# Changing a minibinder against a PadR domain

The target was the transcription regulator PadR N-terminal domain-containing protein from Leptolinea sp., and the binder was a 79-residue helical miniprotein.

Target sequence: MPRHGRGWAMGHDRADASRHSPITGLLLEPALLILINEKPRHGYLLLTEIISLGLSTVHPSVVYRILRDMEMLNWIQSEWEPDETQGPPRRIYRVTELGRQVVNNWVIEFEKIQELLNTLRTKTESTEI

Starting binder: SFKEAIDYLAFRFFNQMEYIVEKNGEDALEDLEENFQEFVDKLKKIYENASEDEKKYLEEQFKLMVEDYEDHKEELLSQ

Predicted structure:
């Protein structure tokens, strides 16, 4: 099902909202999952914390899309807080056991990425003769 | 800041979309469209009082919001 017939290169891929830095886009999903793994969180708290981490160019709709994708993958689950008779309740996200495993895999991957980044930085220092 | 205020309004709008579909299921279309119109009206009032730089920012964000709204609505109603 093509969601846009005119997607050119990118269409409605939610990762595209992070184009200010390609690395920022790659980190958004693991950052959200890690935050939810620390404790249950509602979506607005996740948005503000992502901005605190320096991922501030992320549109709110991208965050919701990623959370929905992670829920479809069963990495997280959500529930609505009980109706308080005010405006709409807040949606609370919690990590699943599968999601915790995904977080553990990311920790391993971050160690590899850190080593790679150190190596690449060293190569740029060597070329500044 | 103006950007933070617009981000918050957009977040609340998408949160409301999710809730409308949760409550109304396949019958949510009219409520989603009404909720979107209310959001647009709120943004219009903000736009009328905004500085030139703020107007430019809001115009850019609104185009993205319309596209995101249409896609998100379609996704929520298709399942």
């Amino acid at each position: 099902m093509p969601r846009h017939g005119r997607g050119w290169a990118m269409g409605h891929d939610r990762a595209d909202a992070s184009r200010h830095s390609p690395i920022t886009g790659l980190l958004l999903e693991p950052a959200l999952l890690i935050l939810i793994n620390e404790k249950p969180r509602h979506g607005y708290l996740l948005l503000t914390e992502i901005i605190s981490l320096g991922l501030s160019t992320v549109h709110p709709s991208v965050v919701y899309r990623i959370l929905r994708d992670m829920e479809m993958l069963n990495w997280i689950q959500s529930e609505w807080e009980p109706d308080e008779t005010q405006g709409p309740p807040r949606r609370i996200y919690r990590v699943t056991e599968l999601g915790r495993q995904v977080v553990n895999n990311w920790v391993i991957e971050f160690e590899k990425i850190q080593e790679l980044l150190n190596t690449l930085r060293t190569k740029t220092e060597s070329t500044e003769i | 800041s103006f950007k933070e205020a617009i981000d918050y309004l957009a977040f609340r709008f998408f949160n409301q979309m999710e809730y409308i579909v949760e409550k109304n299921g396949e019958d949510a279309l009219e409520d989603l469209e009404e909720n979107f119109q209310e959001f647009v009206d709120k943004l219009k009032k903000i736009y009328e009082n905004a500085s030139e730089d703020e107007k430019k920012y809001l115009e850019e964000q609104f185009k993205l919001m319309v596209e995101d709204y249409e896609d998100h609505k379609e996704e929520l109603l298709s399942q």

The site on the target included helical residues such as Y44, L47, P60, S61, Y64 and R65, the strand residues W80, R90 and R91, and loops carrying H59, P88 and P89. All structures and binding outcomes here were predicted from modeled complexes, not measured.

Each variant was built on the best design so far, the incumbent, and compared with it. The first incumbent, the starting binder, could not be placed reliably on the target.

## Y to E at position 8, E to P at position 22

Against the incumbent, this variant was predicted to bind more weakly. Neither had a dependable pose, so contacts could not explain why. Both changes lay in the binder's first helix, which a proline could have disturbed.

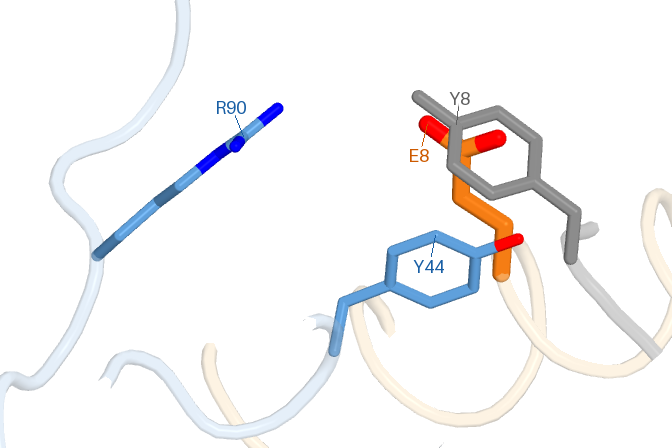
Y to E at position 8 near target Y44 and R90, with the old side chain gray, the new one orange and target residues blue. Only one of the repeated predictions is pictured each time, with dashes for its possible hydrogen bonds; the text follows the consensus of the predictions, so the two can differ.

## L to S at position 76

With this change, the binder was predicted to grip about as well as before. Swapping a hydrophobic side chain for a small polar one in the third helix left the pose unresolved, and the incumbent stayed.

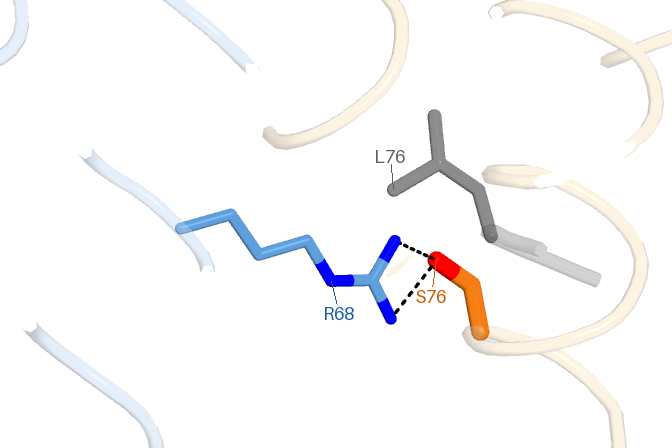
L to S at position 76, with target R68.

## F to I at position 11

Predicted affinity was roughly level. The model now placed the binder with its isoleucine against target Y44, L47 and P60, a largely hydrophobic patch suited to such a side chain. The change was not kept.

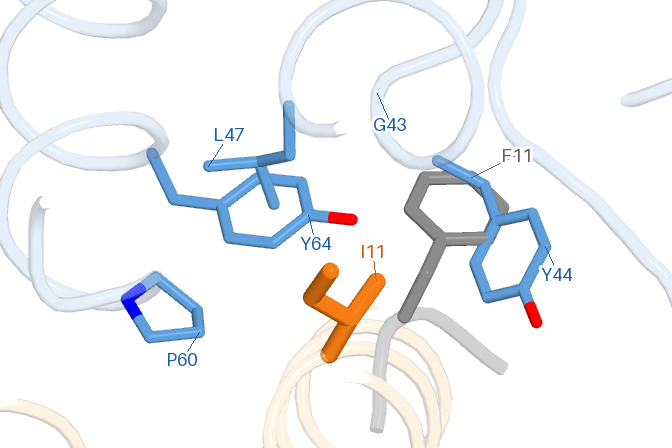
F to I at position 11, with target G43, Y44, L47, P60 and Y64.

## Y to V at position 19, D to H at position 68

This pair was weaker than the incumbent in the prediction. It removed an aromatic ring from the first helix and a negative charge from the third, but with no trustworthy pose, the cause stayed unknown.

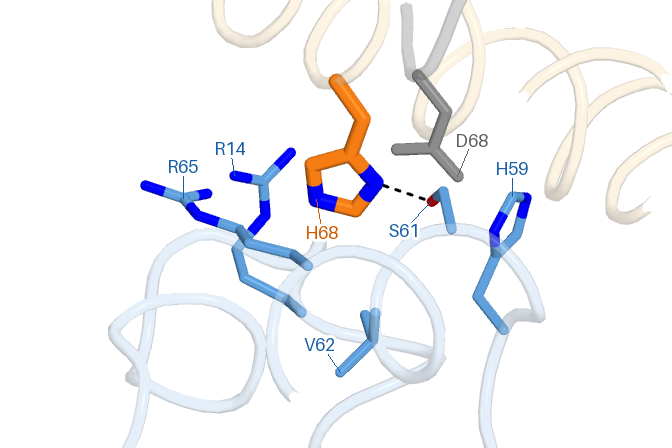
D to H at position 68, with target R14, H59, S61, V62 and R65.

## F to Y at position 14

The modeled grip became far better. The binder took a defined pose, with its Y14 resting against target S61 and Y64 and hydrogen-bonding to S61. Only a hydroxyl had been added, so a ring able to both pack and hydrogen-bond probably helped settle the first helix. This variant became the incumbent.

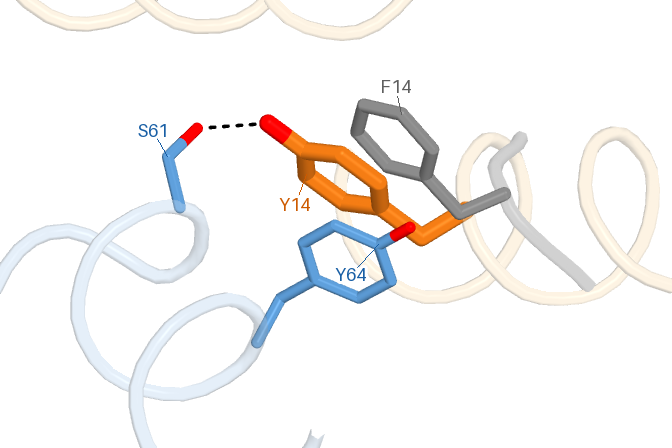
F to Y at position 14 with target S61 and Y64, the old binder laid onto the new pose.

## Y to S at position 8, E to S at position 18, Y to K at position 19, D to E at position 68

This variant brought a loss in predicted affinity. Serine at 18 kept a hydrogen bond to target Y64 but could not replace the salt bridge to R91, and the binder's Y14 lost its bond to target S61. The smaller residue at 8 and the lysine at 19 kept their old partners. A new salt bridge from position 68 to target R68 apparently did not compensate.

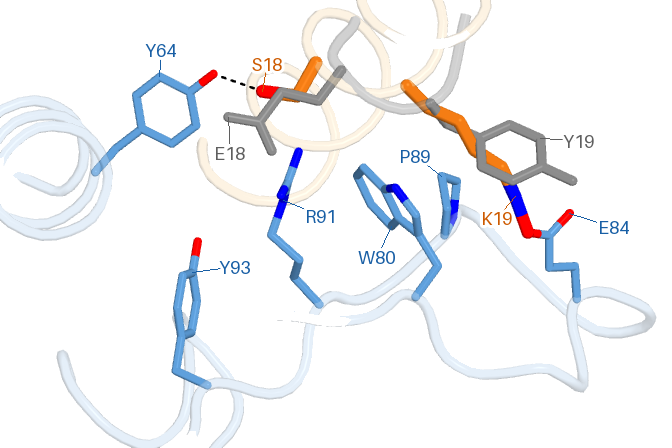
E to S at position 18 and Y to K at position 19, with target Y64, W80, P89 and R91.

## N to D at position 15, K to L at position 56

Compared with the incumbent, predicted binding was stronger, and both changes were kept. Position 15 lay against target W80 before and after, while position 56, in the third helix, had no lasting contact. The binder's Q61 gained a hydrogen bond to the target S61 backbone. The aspartate may have suited the nearby target R90 and R91, though it formed no salt bridge.

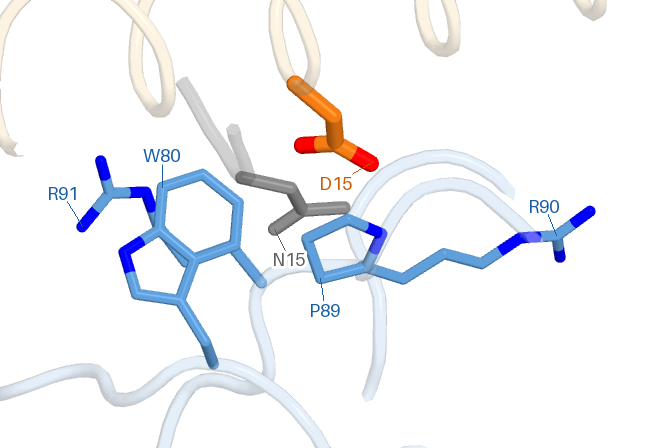
N to D at position 15, with target W80, P89, R90 and R91.

## F to M at position 11, D to Y at position 15, Q to K at position 16, E to D at position 18

With these changes, the binder was expected to grip far worse. The tyrosine at 15 reached beyond target W80 to G43, Y64, R91 and Y93, while position 16 lost its contact with P88. The pose shifted, and the binder's Y14 lost its bond to target S61. Positions 11 and 18 kept most of their partners. The bulky new ring may have displaced the helix despite its extra contacts.

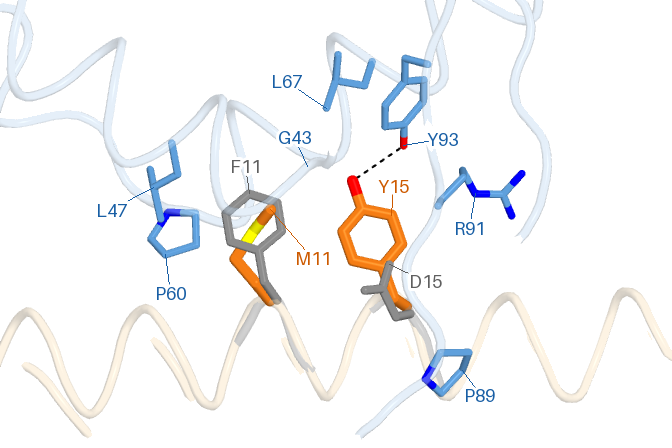
F to M at position 11 and D to Y at position 15, with target G43, L47, P60, R91 and Y93.

## K to R at position 3, A to V at position 10, F to M at position 11, E to D at position 18

The result was a predicted affinity gain, and this variant became the incumbent. Where lysine had only grazed the target, arginine hydrogen-bonded to the backbone of S56 and V58, as its several donor groups allow. Valine put more hydrophobic bulk against target P60, methionine covered G43, Y44, L47 and P60, and aspartate kept the R91 salt bridge.

No single change could be credited. Those at 11 and 18 had also appeared in the previous variant, which suggested that its trouble lay at 15 or 16.

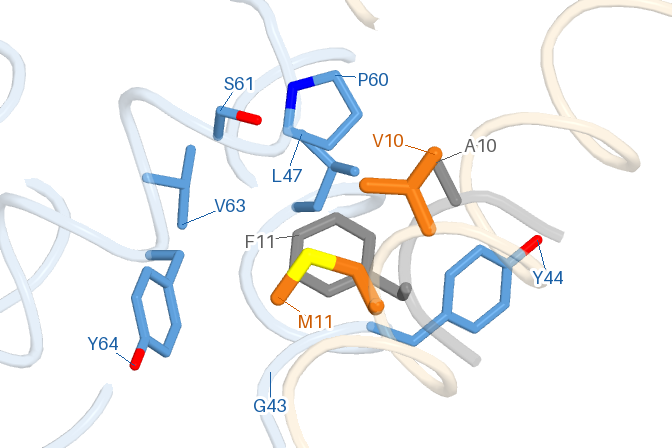
F to M at position 11 and A to V at position 10, with target G43, Y44, L47 and P60.

## Y to F at position 14, D to N at position 15, D to S at position 18, Q to E at position 61

Against the incumbent, computed binding was far weaker. Phenylalanine still packed but could not hydrogen-bond to target S61, asparagine only brushed W80, and serine gave up the R91 salt bridge. Glutamate at 61 added bonds to target H59 and the S61 backbone, yet the first helix's losses probably outweighed them.

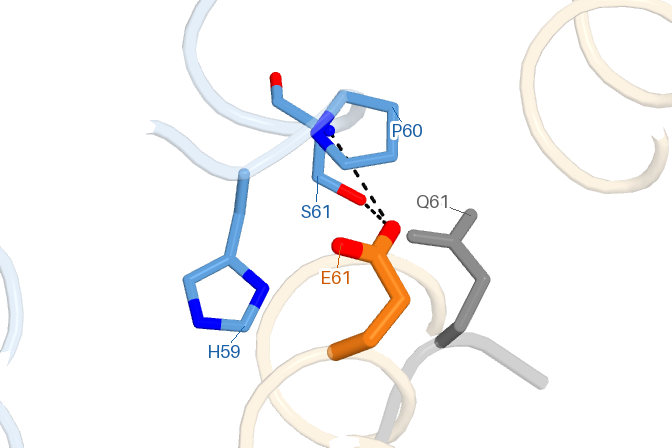
Q to E at position 61, with target H59, P60 and S61.

## S to G at position 1, L to D at position 64

The predicted grip stayed about the same, and the incumbent remained. Position 1 made no regular contact. At 64, aspartate gave up leucine's packing on target H59 for a hydrogen bond to S61 and a salt bridge to R65. The binder's Y14 lost its own bond to target S61, so gains and losses may have canceled.

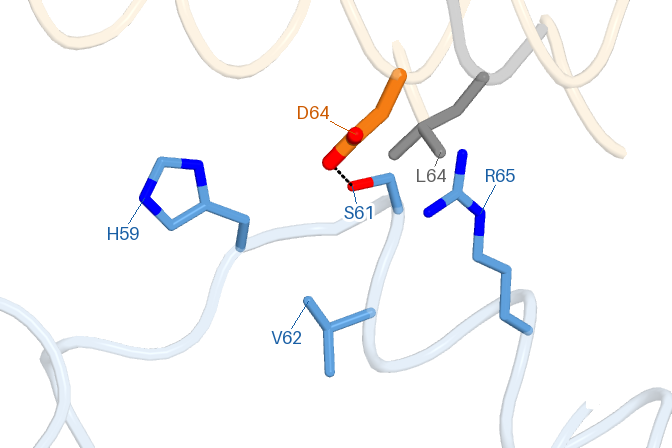
L to D at position 64, with target H59, S61, V62 and R65.

## E to K at position 70

This variant reached parity in predicted affinity and was not kept. Neither side chain engaged the target, which probably explained why reversing the charge mattered little, although the binder's E60 lost a hydrogen bond to target H59.

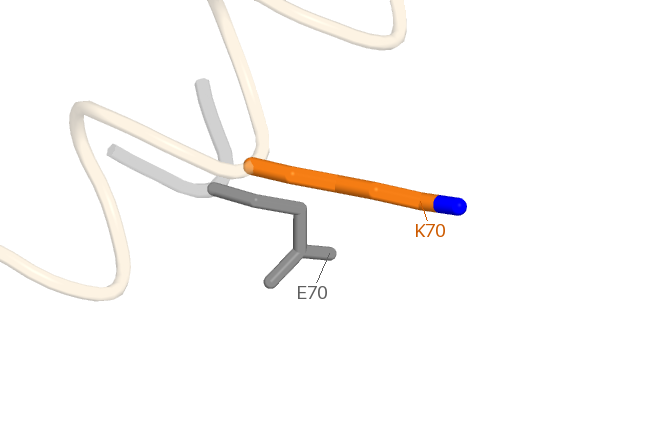
E to K at position 70, with no target residue close enough to draw.

## D to Q at position 18, M to S at position 65, D to Q at position 68, H to G at position 72

Predicted binding was far weaker than the incumbent's. The neutral glutamines lost the salt bridges from 18 to target R91 and from 68 to target R65. Glycine removed the histidine's packing and hydrogen bond with target Y64, while position 65 had offered little contact to lose. The binder's Y14 and Q61 also stopped bonding to target S61. The damage was probably cumulative.

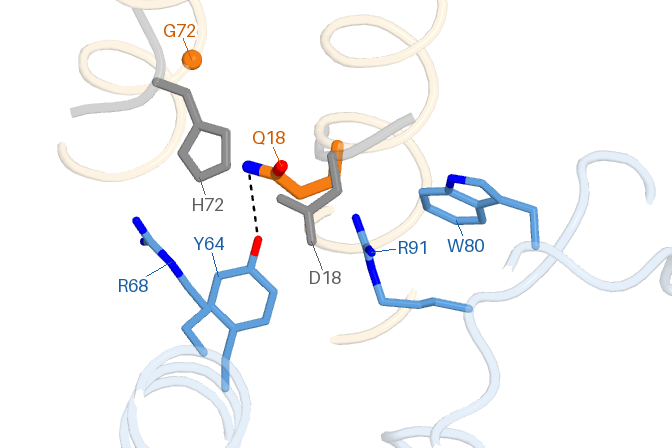
D to Q at position 18 and H to G at position 72, with target Y64, R68, W80 and R91.

## K to L at position 23, Q to M at position 61, M to I at position 65, D to G at position 68

With this set, the binder gripped worse in the model. Methionine at 61 lay against target H59 and P60 without glutamine's bond to S61, and glycine at 68 lost the R65 salt bridge. Positions 23 and 65 remained largely uninvolved. The missing polar contacts, or glycine loosening the third helix, could have been responsible.

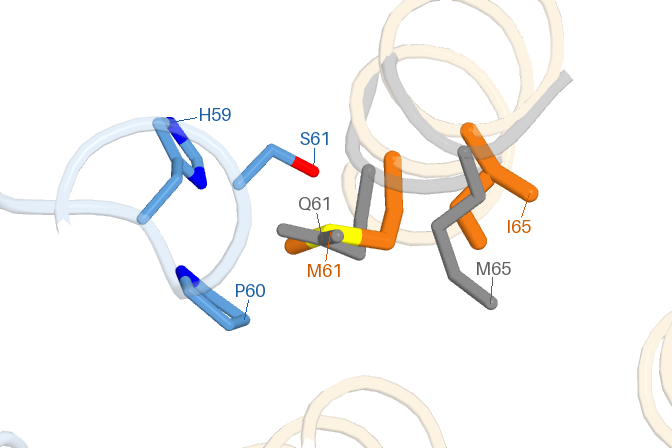
Q to M at position 61 and M to I at position 65, with target H59, P60 and S61.

## D to M at position 7, Y to S at position 57

Predicted affinity held about even, leaving the incumbent in place. Aspartate had touched target L47 and P60, whereas the longer, nonpolar methionine spread across Y44, L47, T48 and I51. Any benefit may have been offset as serine drew away from target H59 and the binder's R3 lost its bond to target V58.

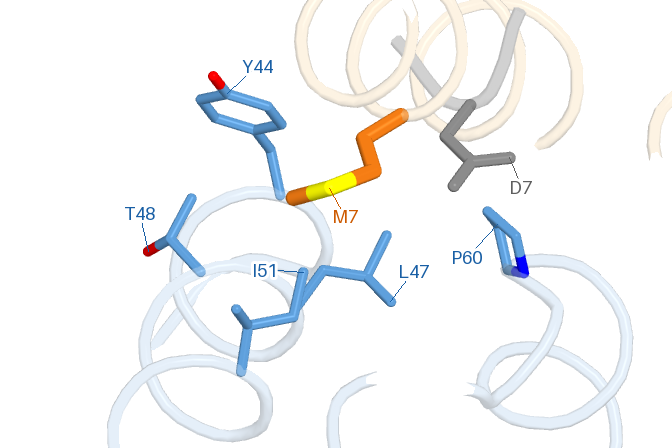
D to M at position 7, with target Y44, L47, T48, I51 and P60.

## Y to L at position 8, Y to W at position 14, E to W at position 22, Y to R at position 57

Set beside the incumbent, this variant was predicted to be weaker. Leucine still met target Y44, tryptophan at 14 still bonded to S61, and arginine added backbone bonds to T57 and V58. However, position 22 lost its hydrogen bond to target W80 and its salt bridge to R91, and the binder's D18 let go of target Y64. The lost acid, or crowding by the larger rings, was a plausible cause.

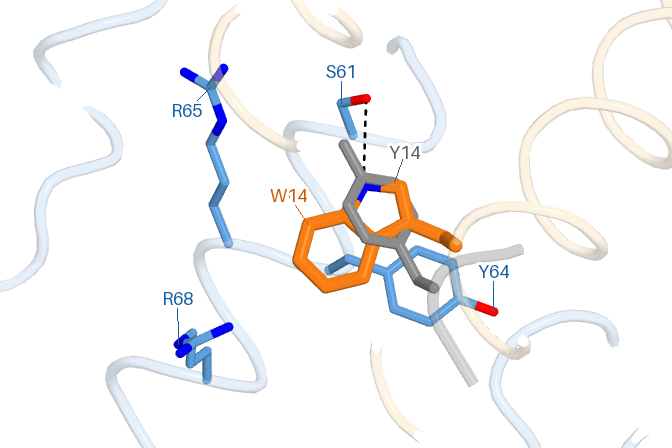
Y to W at position 14, with target S61, Y64, R65 and R68.

## L to K at position 56, D to E at position 71

The expected grip was essentially unchanged, and neither change was kept. The longer acid at 71 reached target R68, where aspartate had made no stable contact, but exposed salt bridges often add little. Position 56 remained out of contact, and its return to lysine hinted that the earlier gain had owed more to position 15.

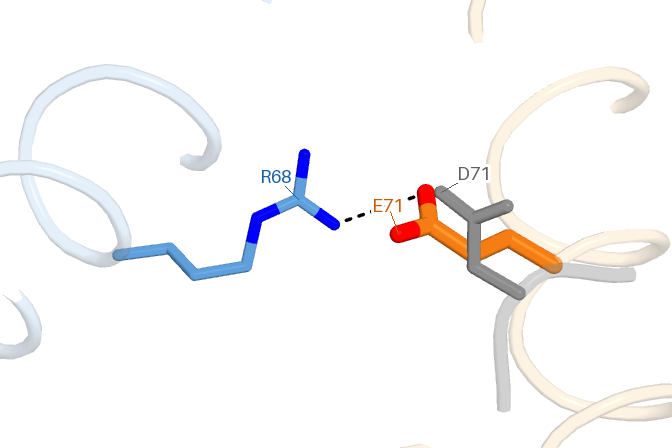
D to E at position 71, with target R68.

## D to E at position 53, Q to N at position 61

This pair gave parity in predicted affinity, so the incumbent stood. Position 53 stayed clear of the target. The shorter asparagine at 61 lost firm contact with target P60 and the hydrogen bond to S61, suggesting that these were dispensable.

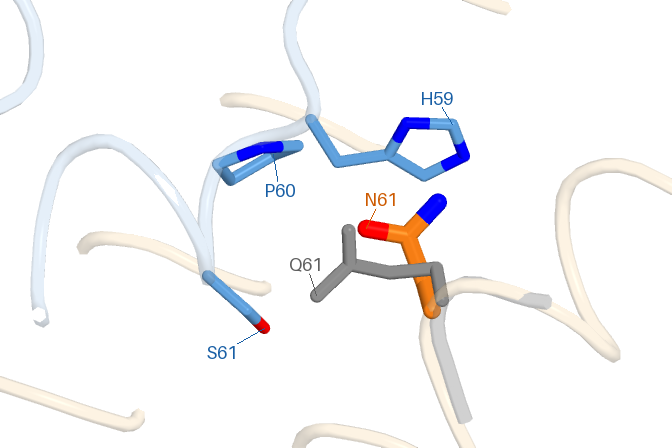
Q to N at position 61, with target H59, P60 and S61.

## The resulting design

The best design carried R3, V10, M11, Y14, D15, D18 and L56 in place of the starting residues. It was predicted to bind far better than the starting binder, with a confidently modeled interface.

Final binder: SFREAIDYLVMRFYDQMDYIVEKNGEDALEDLEENFQEFVDKLKKIYENASEDEKLYLEEQFKLMVEDYEDHKEELLSQ

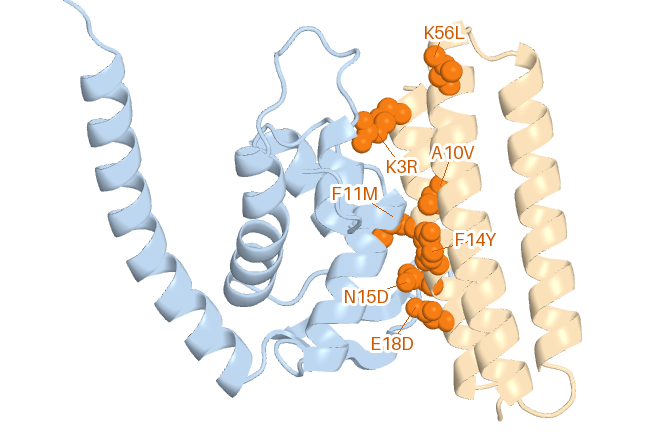
The final complex, with the target pale blue, the binder pale orange and side chains that differ from the start as orange spheres.

## What this target wants from a binder

The predictions favored an interface carried mainly by the binder's first helix. The clearest preference was for tyrosine at 14, packing against target Y64 and able to hydrogen-bond to S61.

The remaining evidence came mostly from grouped changes. It favored hydrophobic side chains at 10 and 11 over the target's Y44, L47 and P60 patch, arginine at 3 for the loop backbone, a compact aspartate at 15 beside W80, and acids at 18 and 22 facing R91. The third helix lent support through an acid at 68 near target R65 and histidine at 72 against Y64, while positions 61 and 64 tolerated some substitution.

The predictions argued against removing the acids at 18, 22 or 68, placing a bulky ring at 15, or putting glycine at the third helix's contact positions. Extra contacts alone did not reliably improve predicted binding.